Designing a nanobody against ERp44

The target is the thioredoxin domain of bovine endoplasmic reticulum resident protein 44 (ERp44): EIISLDTENIDDILNNADVALVNFYADWCRFSQMLHPIFEEASNVIKEEYPNANQVVFARVDCDQHSDIAQRYRISKYPTLKLFRNGMMMKREYRGQRSVKALADYIRQ

The starting nanobody, numbered sequentially rather than by an antibody scheme: QVQLVESGGGLVQAGGSLRLSCAASGRIGRIMAMGWFRQAPGKEREFVAVVRWDDGRADYAHSVKGRFTISRDNAKNTVYLQMNSLKPEDTAVYYCAVYAEAPGASVERYWGQGTQVTVSS

All structures and binding effects here are computed, not measured.

Binder M32 in CDR1 rests on target W28, while A105 in CDR3 touches target F31 and makes a backbone hydrogen bond to R98. Does M32E/A105W improve predicted binding? Yes, and this design becomes the baseline. The old contacts persist, and E32 adds a hydrogen bond to the target's R30 backbone. An acid near that arginine and a ring beside F31 could both help, but their effects are not separated.

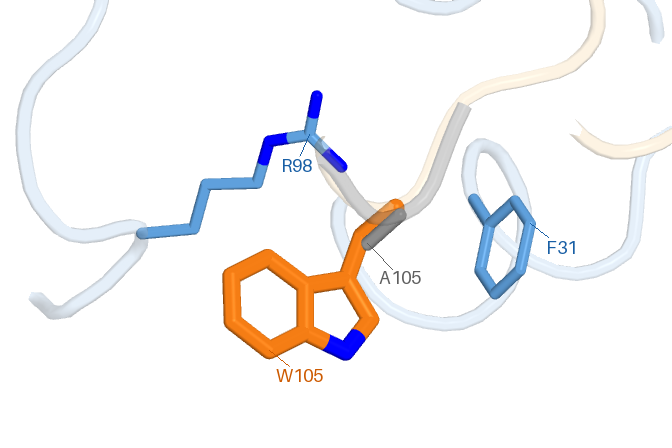
A105W beside target F31 and R98, with the old side chain gray, the new one orange and target residues blue. These views use one predicted model apiece and draw its polar contacts as dashes; the description keeps to bonds found in a majority of the models.

Binder R109 in CDR3 hydrogen-bonds to the target backbone at I75 and S76. Is R109H an upgrade or a downgrade? A predicted downgrade, so the baseline stays. Histidine keeps the S76 bond and adds one to target Y78, but loses I75. Arginine's long, branched-tip side chain may fit this stretch better.

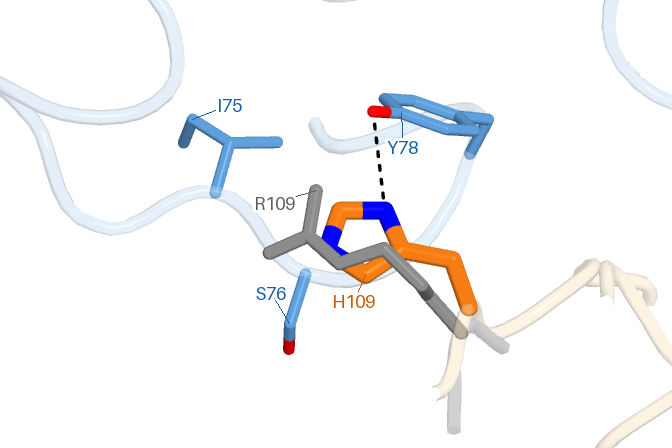
R109H with target I75, S76 and Y78.

Binder R30 in CDR1 has no lasting contact with the target. Would one expect R30P to bind less well than the baseline? No, comparable binding is expected, and the swap is not kept. Proline finds no steady partner either, suggesting that this position contributes little.

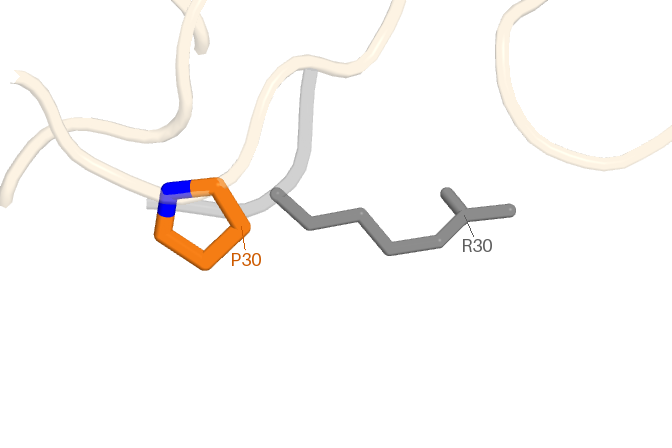
R30P, with no target residue near enough to draw.

Binder W105 contacts target F31 and R98, while V107 in CDR3 nestles against target W28, C29 and F31 and pairs backbones with Y78. Does W105E/V107W strengthen, weaken or preserve binding? It weakens it greatly, by this prediction, and is dropped. No reliable bound arrangement emerges, so contacts cannot explain the result. Crowding at 107 and a charge beside target F31 are both plausible causes.

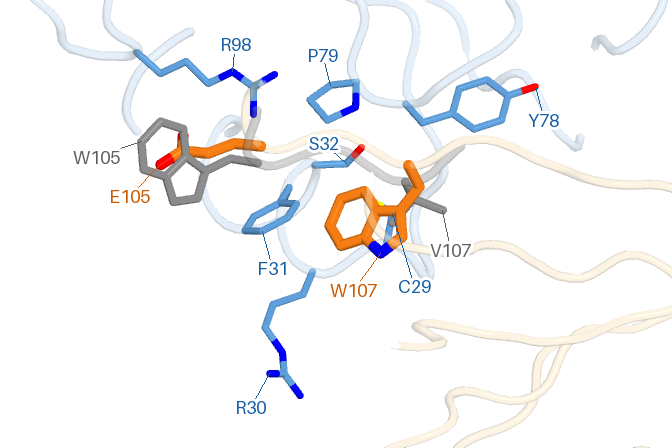
W105E/V107W with target C29, R30, F31, Y78 and R98.

Binder S106 in CDR3 only grazes target F31, K77, Y78 and R98. Does S106V improve on the baseline? Yes, predicted binding improves, and the swap is carried forward. Valine settles against target K77 and Y78, probably because its nonpolar branches suit the lysine's carbon chain and the tyrosine ring.

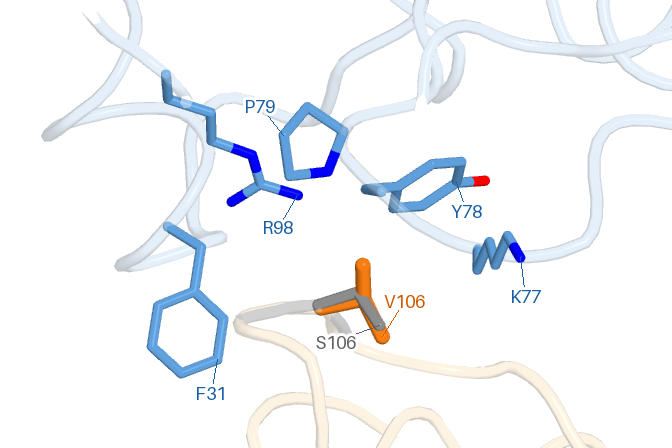
S106V among target F31, K77, Y78, P79 and R98.

Binder E32 touches target W28 and bonds to the target's R30 backbone. Is E32R a step up or down? A step down in predicted binding, so glutamate stays. Arginine still touches W28, but loses the hydrogen bond and puts a positive charge near target R30, which likely repels it.

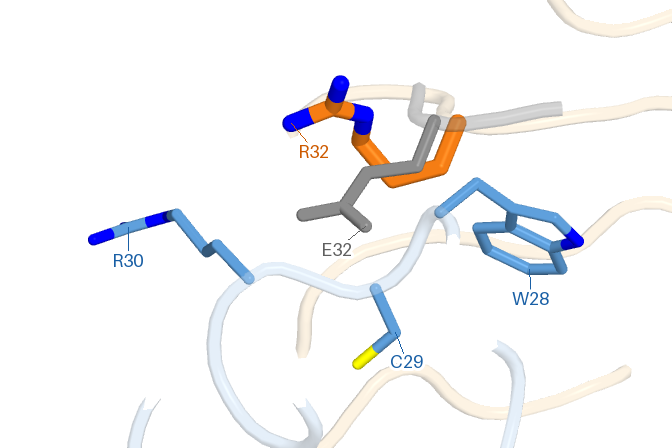
E32R near target W28, C29 and R30.

Binder V107 sits against target W28, C29 and F31. Would one anticipate weaker binding from V107I? Yes, much weaker binding is predicted, and valine stays. Isoleucine keeps the same partners and the backbone bond to target Y78, so its contacts do not explain the drop. The site may be too snug for an extra carbon.

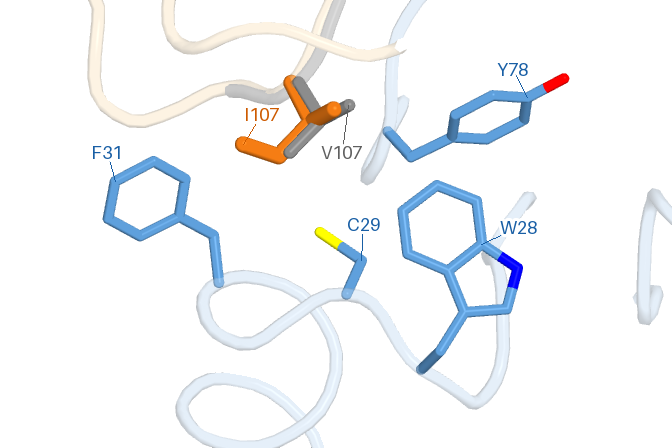
V107I with target W28, C29, F31 and Y78.

Binder R52 in CDR2 lies against target W28, and binder V106 against target K77 and Y78. What is the best estimate for R52Q/V106S: stronger, weaker or unchanged binding? Weaker, as modelled, and neither swap is kept. Both new residues merely brush the target. Undoing the valine gain could account for the decline, leaving the effect of R52Q uncertain.

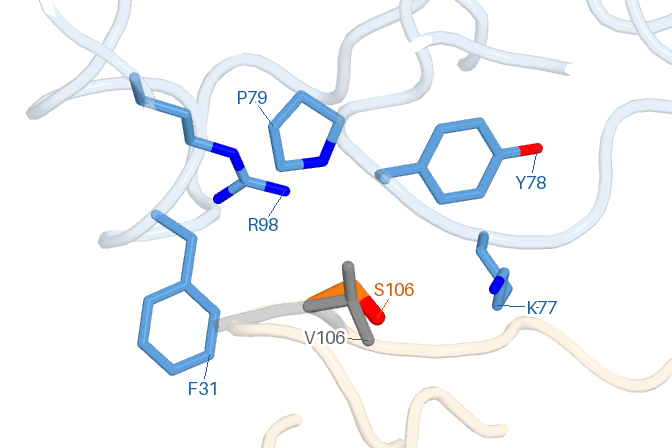
V106S among target F31, K77, Y78, P79 and R98.

In CDR3, binder E101 forms a salt bridge with target R30 and touches F31, while binder G104 scarcely reaches target R98. Is binding improved with E101D/G104L? No, it is predicted to fall sharply, and the baseline stands. Aspartate keeps both contacts and leucine gains none, although binder E32 loses its bond to the target backbone. A shorter acid or the loss of glycine's flexibility may strain the loop, but the contacts say little.

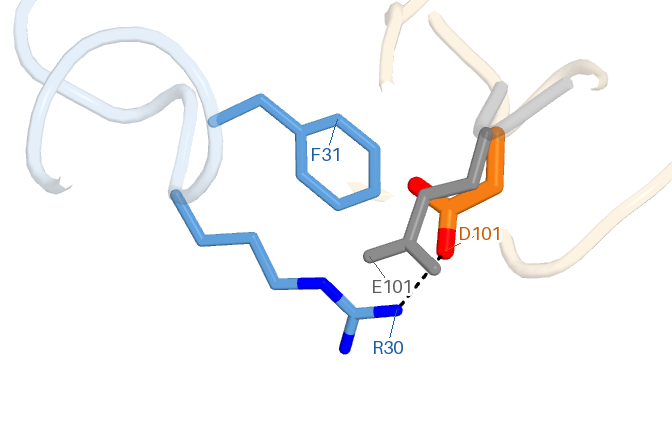
E101D beside target R30 and F31.

Binder A33 in CDR1 and R52 both press on target W28. Is A33W/R52W an upgrade or a downgrade? A large predicted downgrade, so it is discarded. The nanobody cannot be placed on the target with confidence. Two bulky rings may leave no room for W28, though neither swap can be blamed individually.

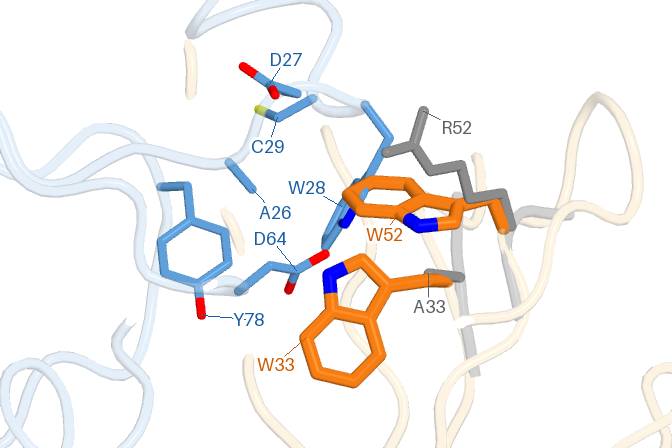
A33W/R52W laid onto the earlier design's pose, near target D27, W28, D64 and Y78.

Binder E32 meets target W28 and R30, and binder V106 meets target K77 and Y78. Should E32M/V106S bind less well than the baseline? Yes, far weaker binding is expected, and both swaps are dropped. Methionine touches W28 and R30 without the hydrogen bond, and serine gives up valine's packing. The loss exceeds the earlier gain from S106V, hinting that glutamate at 32 matters too.

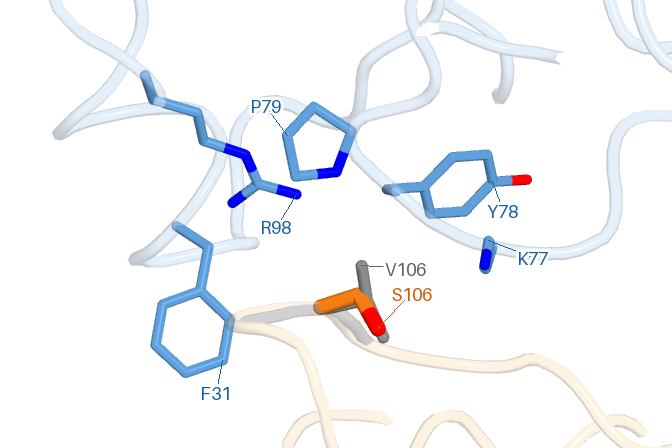
V106S with target F31, K77, Y78, P79 and R98.

Binder V107 occupies the patch formed by target W28, C29 and F31. Does V107F improve binding? No, computed binding declines steeply, so valine remains. Phenylalanine keeps the backbone bond to target Y78 but trades W28 for target R30. The ring is probably too large to sit where valine does.

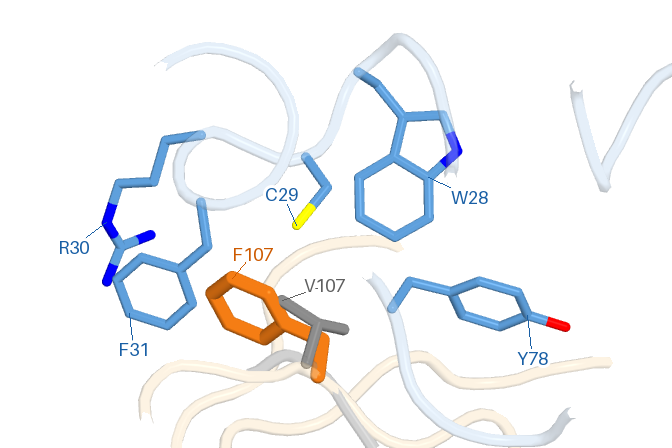
V107F with target W28, C29, R30, F31 and Y78.

Binder V106 leans on target K77 and Y78. Is V106L a gain or a loss for binding? A predicted loss, and the baseline is unchanged. Leucine holds K77 but loses Y78. Nonpolar character alone seems insufficient, and valine's branching close to the backbone may be what lets it meet both.

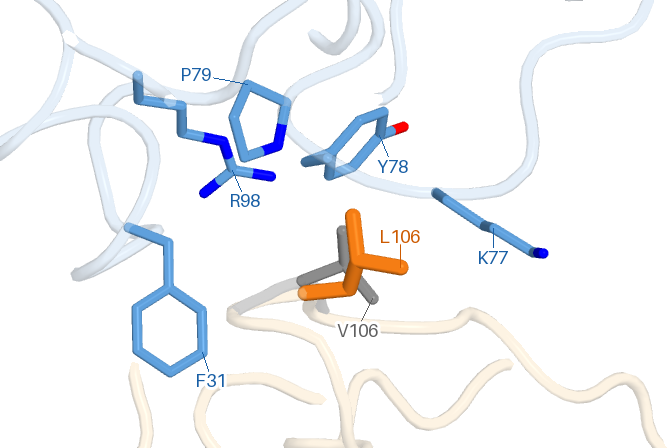
V106L among target F31, K77, Y78, P79 and R98.

Binder R109 bonds to the backbones of target I75 and S76 and rests against S76. Would one expect R109K to weaken binding? Yes, a large drop is predicted, so arginine stays. Lysine keeps the S76 backbone bond and gains a salt bridge to target D64, but loses the other contacts. With histidine also faring worse, arginine's shape and hydrogen-bonding capacity appear to matter beyond its charge.

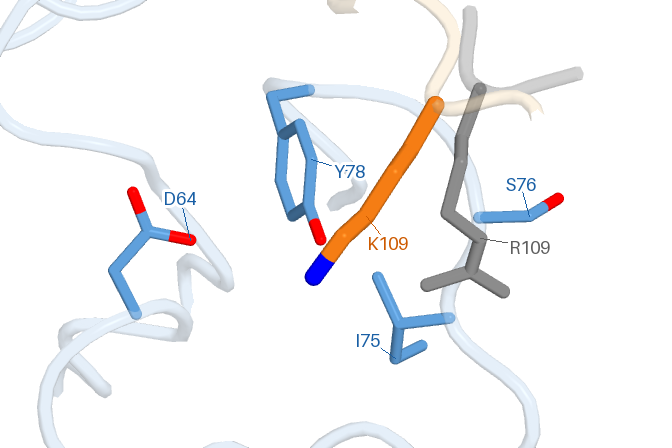
R109K with target D64, I75, S76 and Y78.

Binder E101 pairs its charge with target R30 and lies against F31. Does E101D alone strengthen, weaken or preserve binding? It weakens it, by this prediction, and is not kept. Aspartate retains F31 but here loses the salt bridge, and binder E32 again loses its hydrogen bond. The shorter acid seems to fit less well around target R30. The steeper fall with E101D/G104L suggests that G104L carries its own cost.

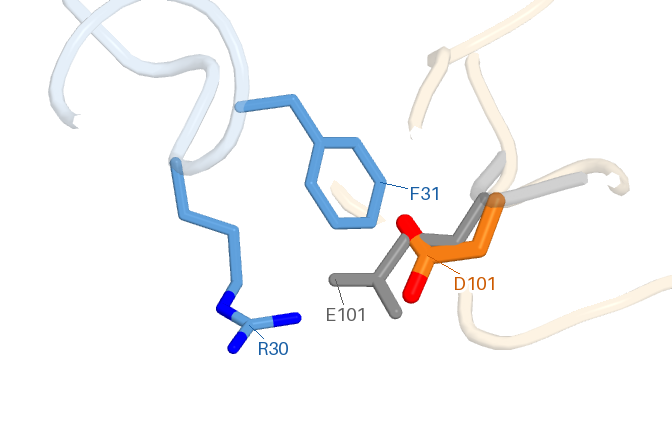
E101D with target R30 and F31.

Binder Y99 in CDR3 contacts target W28 and Y78. Does Y99S bind better than the baseline? Yes, predicted binding improves greatly, and this becomes the new baseline. Serine keeps only W28, while binder framework residues gain contacts: F37 with target D64 and S67, and E44 with target D68. Removing the ring may let the nanobody seat more closely. Binder R109 loses its bond to target I75, so that bond appears dispensable.

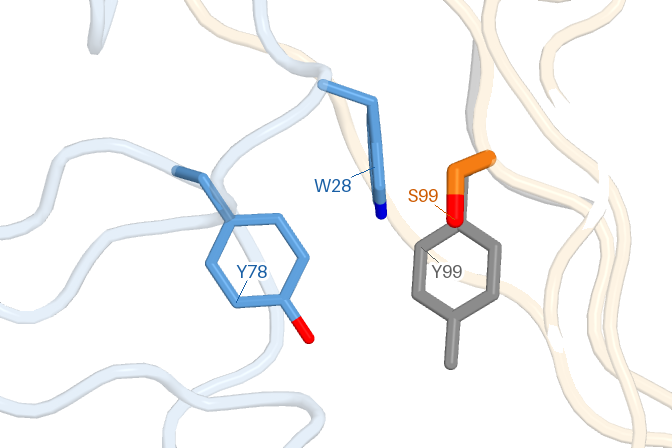
Y99S beside target W28 and Y78.

Binder S99 touches target W28, and binder V107 touches target W28, C29 and F31. Is S99M/V107M an upgrade or a downgrade? A large downgrade in predicted binding, so neither swap is kept. M99 reaches target Y78 as tyrosine did, while M107 trades target W28 for R30 as phenylalanine did. Excess bulk at either position could be responsible.

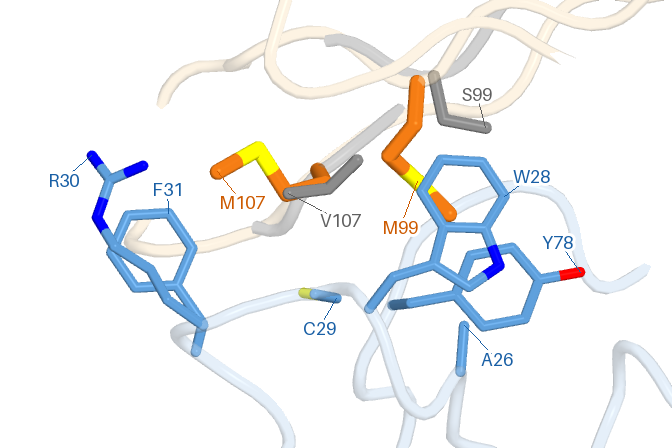
S99M/V107M with target W28, C29, R30, F31 and Y78.

The best design overall is M32E/Y99S/A105W/S106V, predicted to bind far better than the start: QVQLVESGGGLVQAGGSLRLSCAASGRIGRIEAMGWFRQAPGKEREFVAVVRWDDGRADYAHSVKGRFTISRDNAKNTVYLQMNSLKPEDTAVYYCAVSAEAPGWVVERYWGQGTQVTVSS

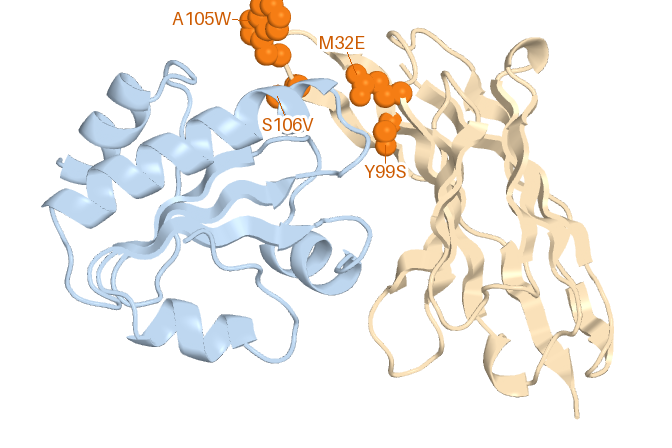
The final complex, with the target pale blue, the binder pale orange and side chains changed from the start as orange spheres.

The predictions favor a binder that fits closely around target W28, F31 and Y78. Binder position 107 wants valine, since every design with a larger residue there fares far worse. Valine also suits 106, against target K77 and Y78. A small serine at 99 appears to let the framework meet target D64, S67 and D68. Binder A33 and R52 flank target W28, and W105 covers target F31, though its separate benefit is untested.

Around this core, the predictions favor glutamates at binder 32 and 101, near target R30, and arginine at 109, which in the final design pairs backbones with target S76 and forms a salt bridge with D64. They disfavor a positive charge at 32, extra bulk at 99 or 107, paired tryptophans at 33 and 52, and probably leucine at 104. Even the conservative swaps V107I, V106L, E101D and R109K cost predicted binding, so side-chain length and shape need as much attention as chemical class.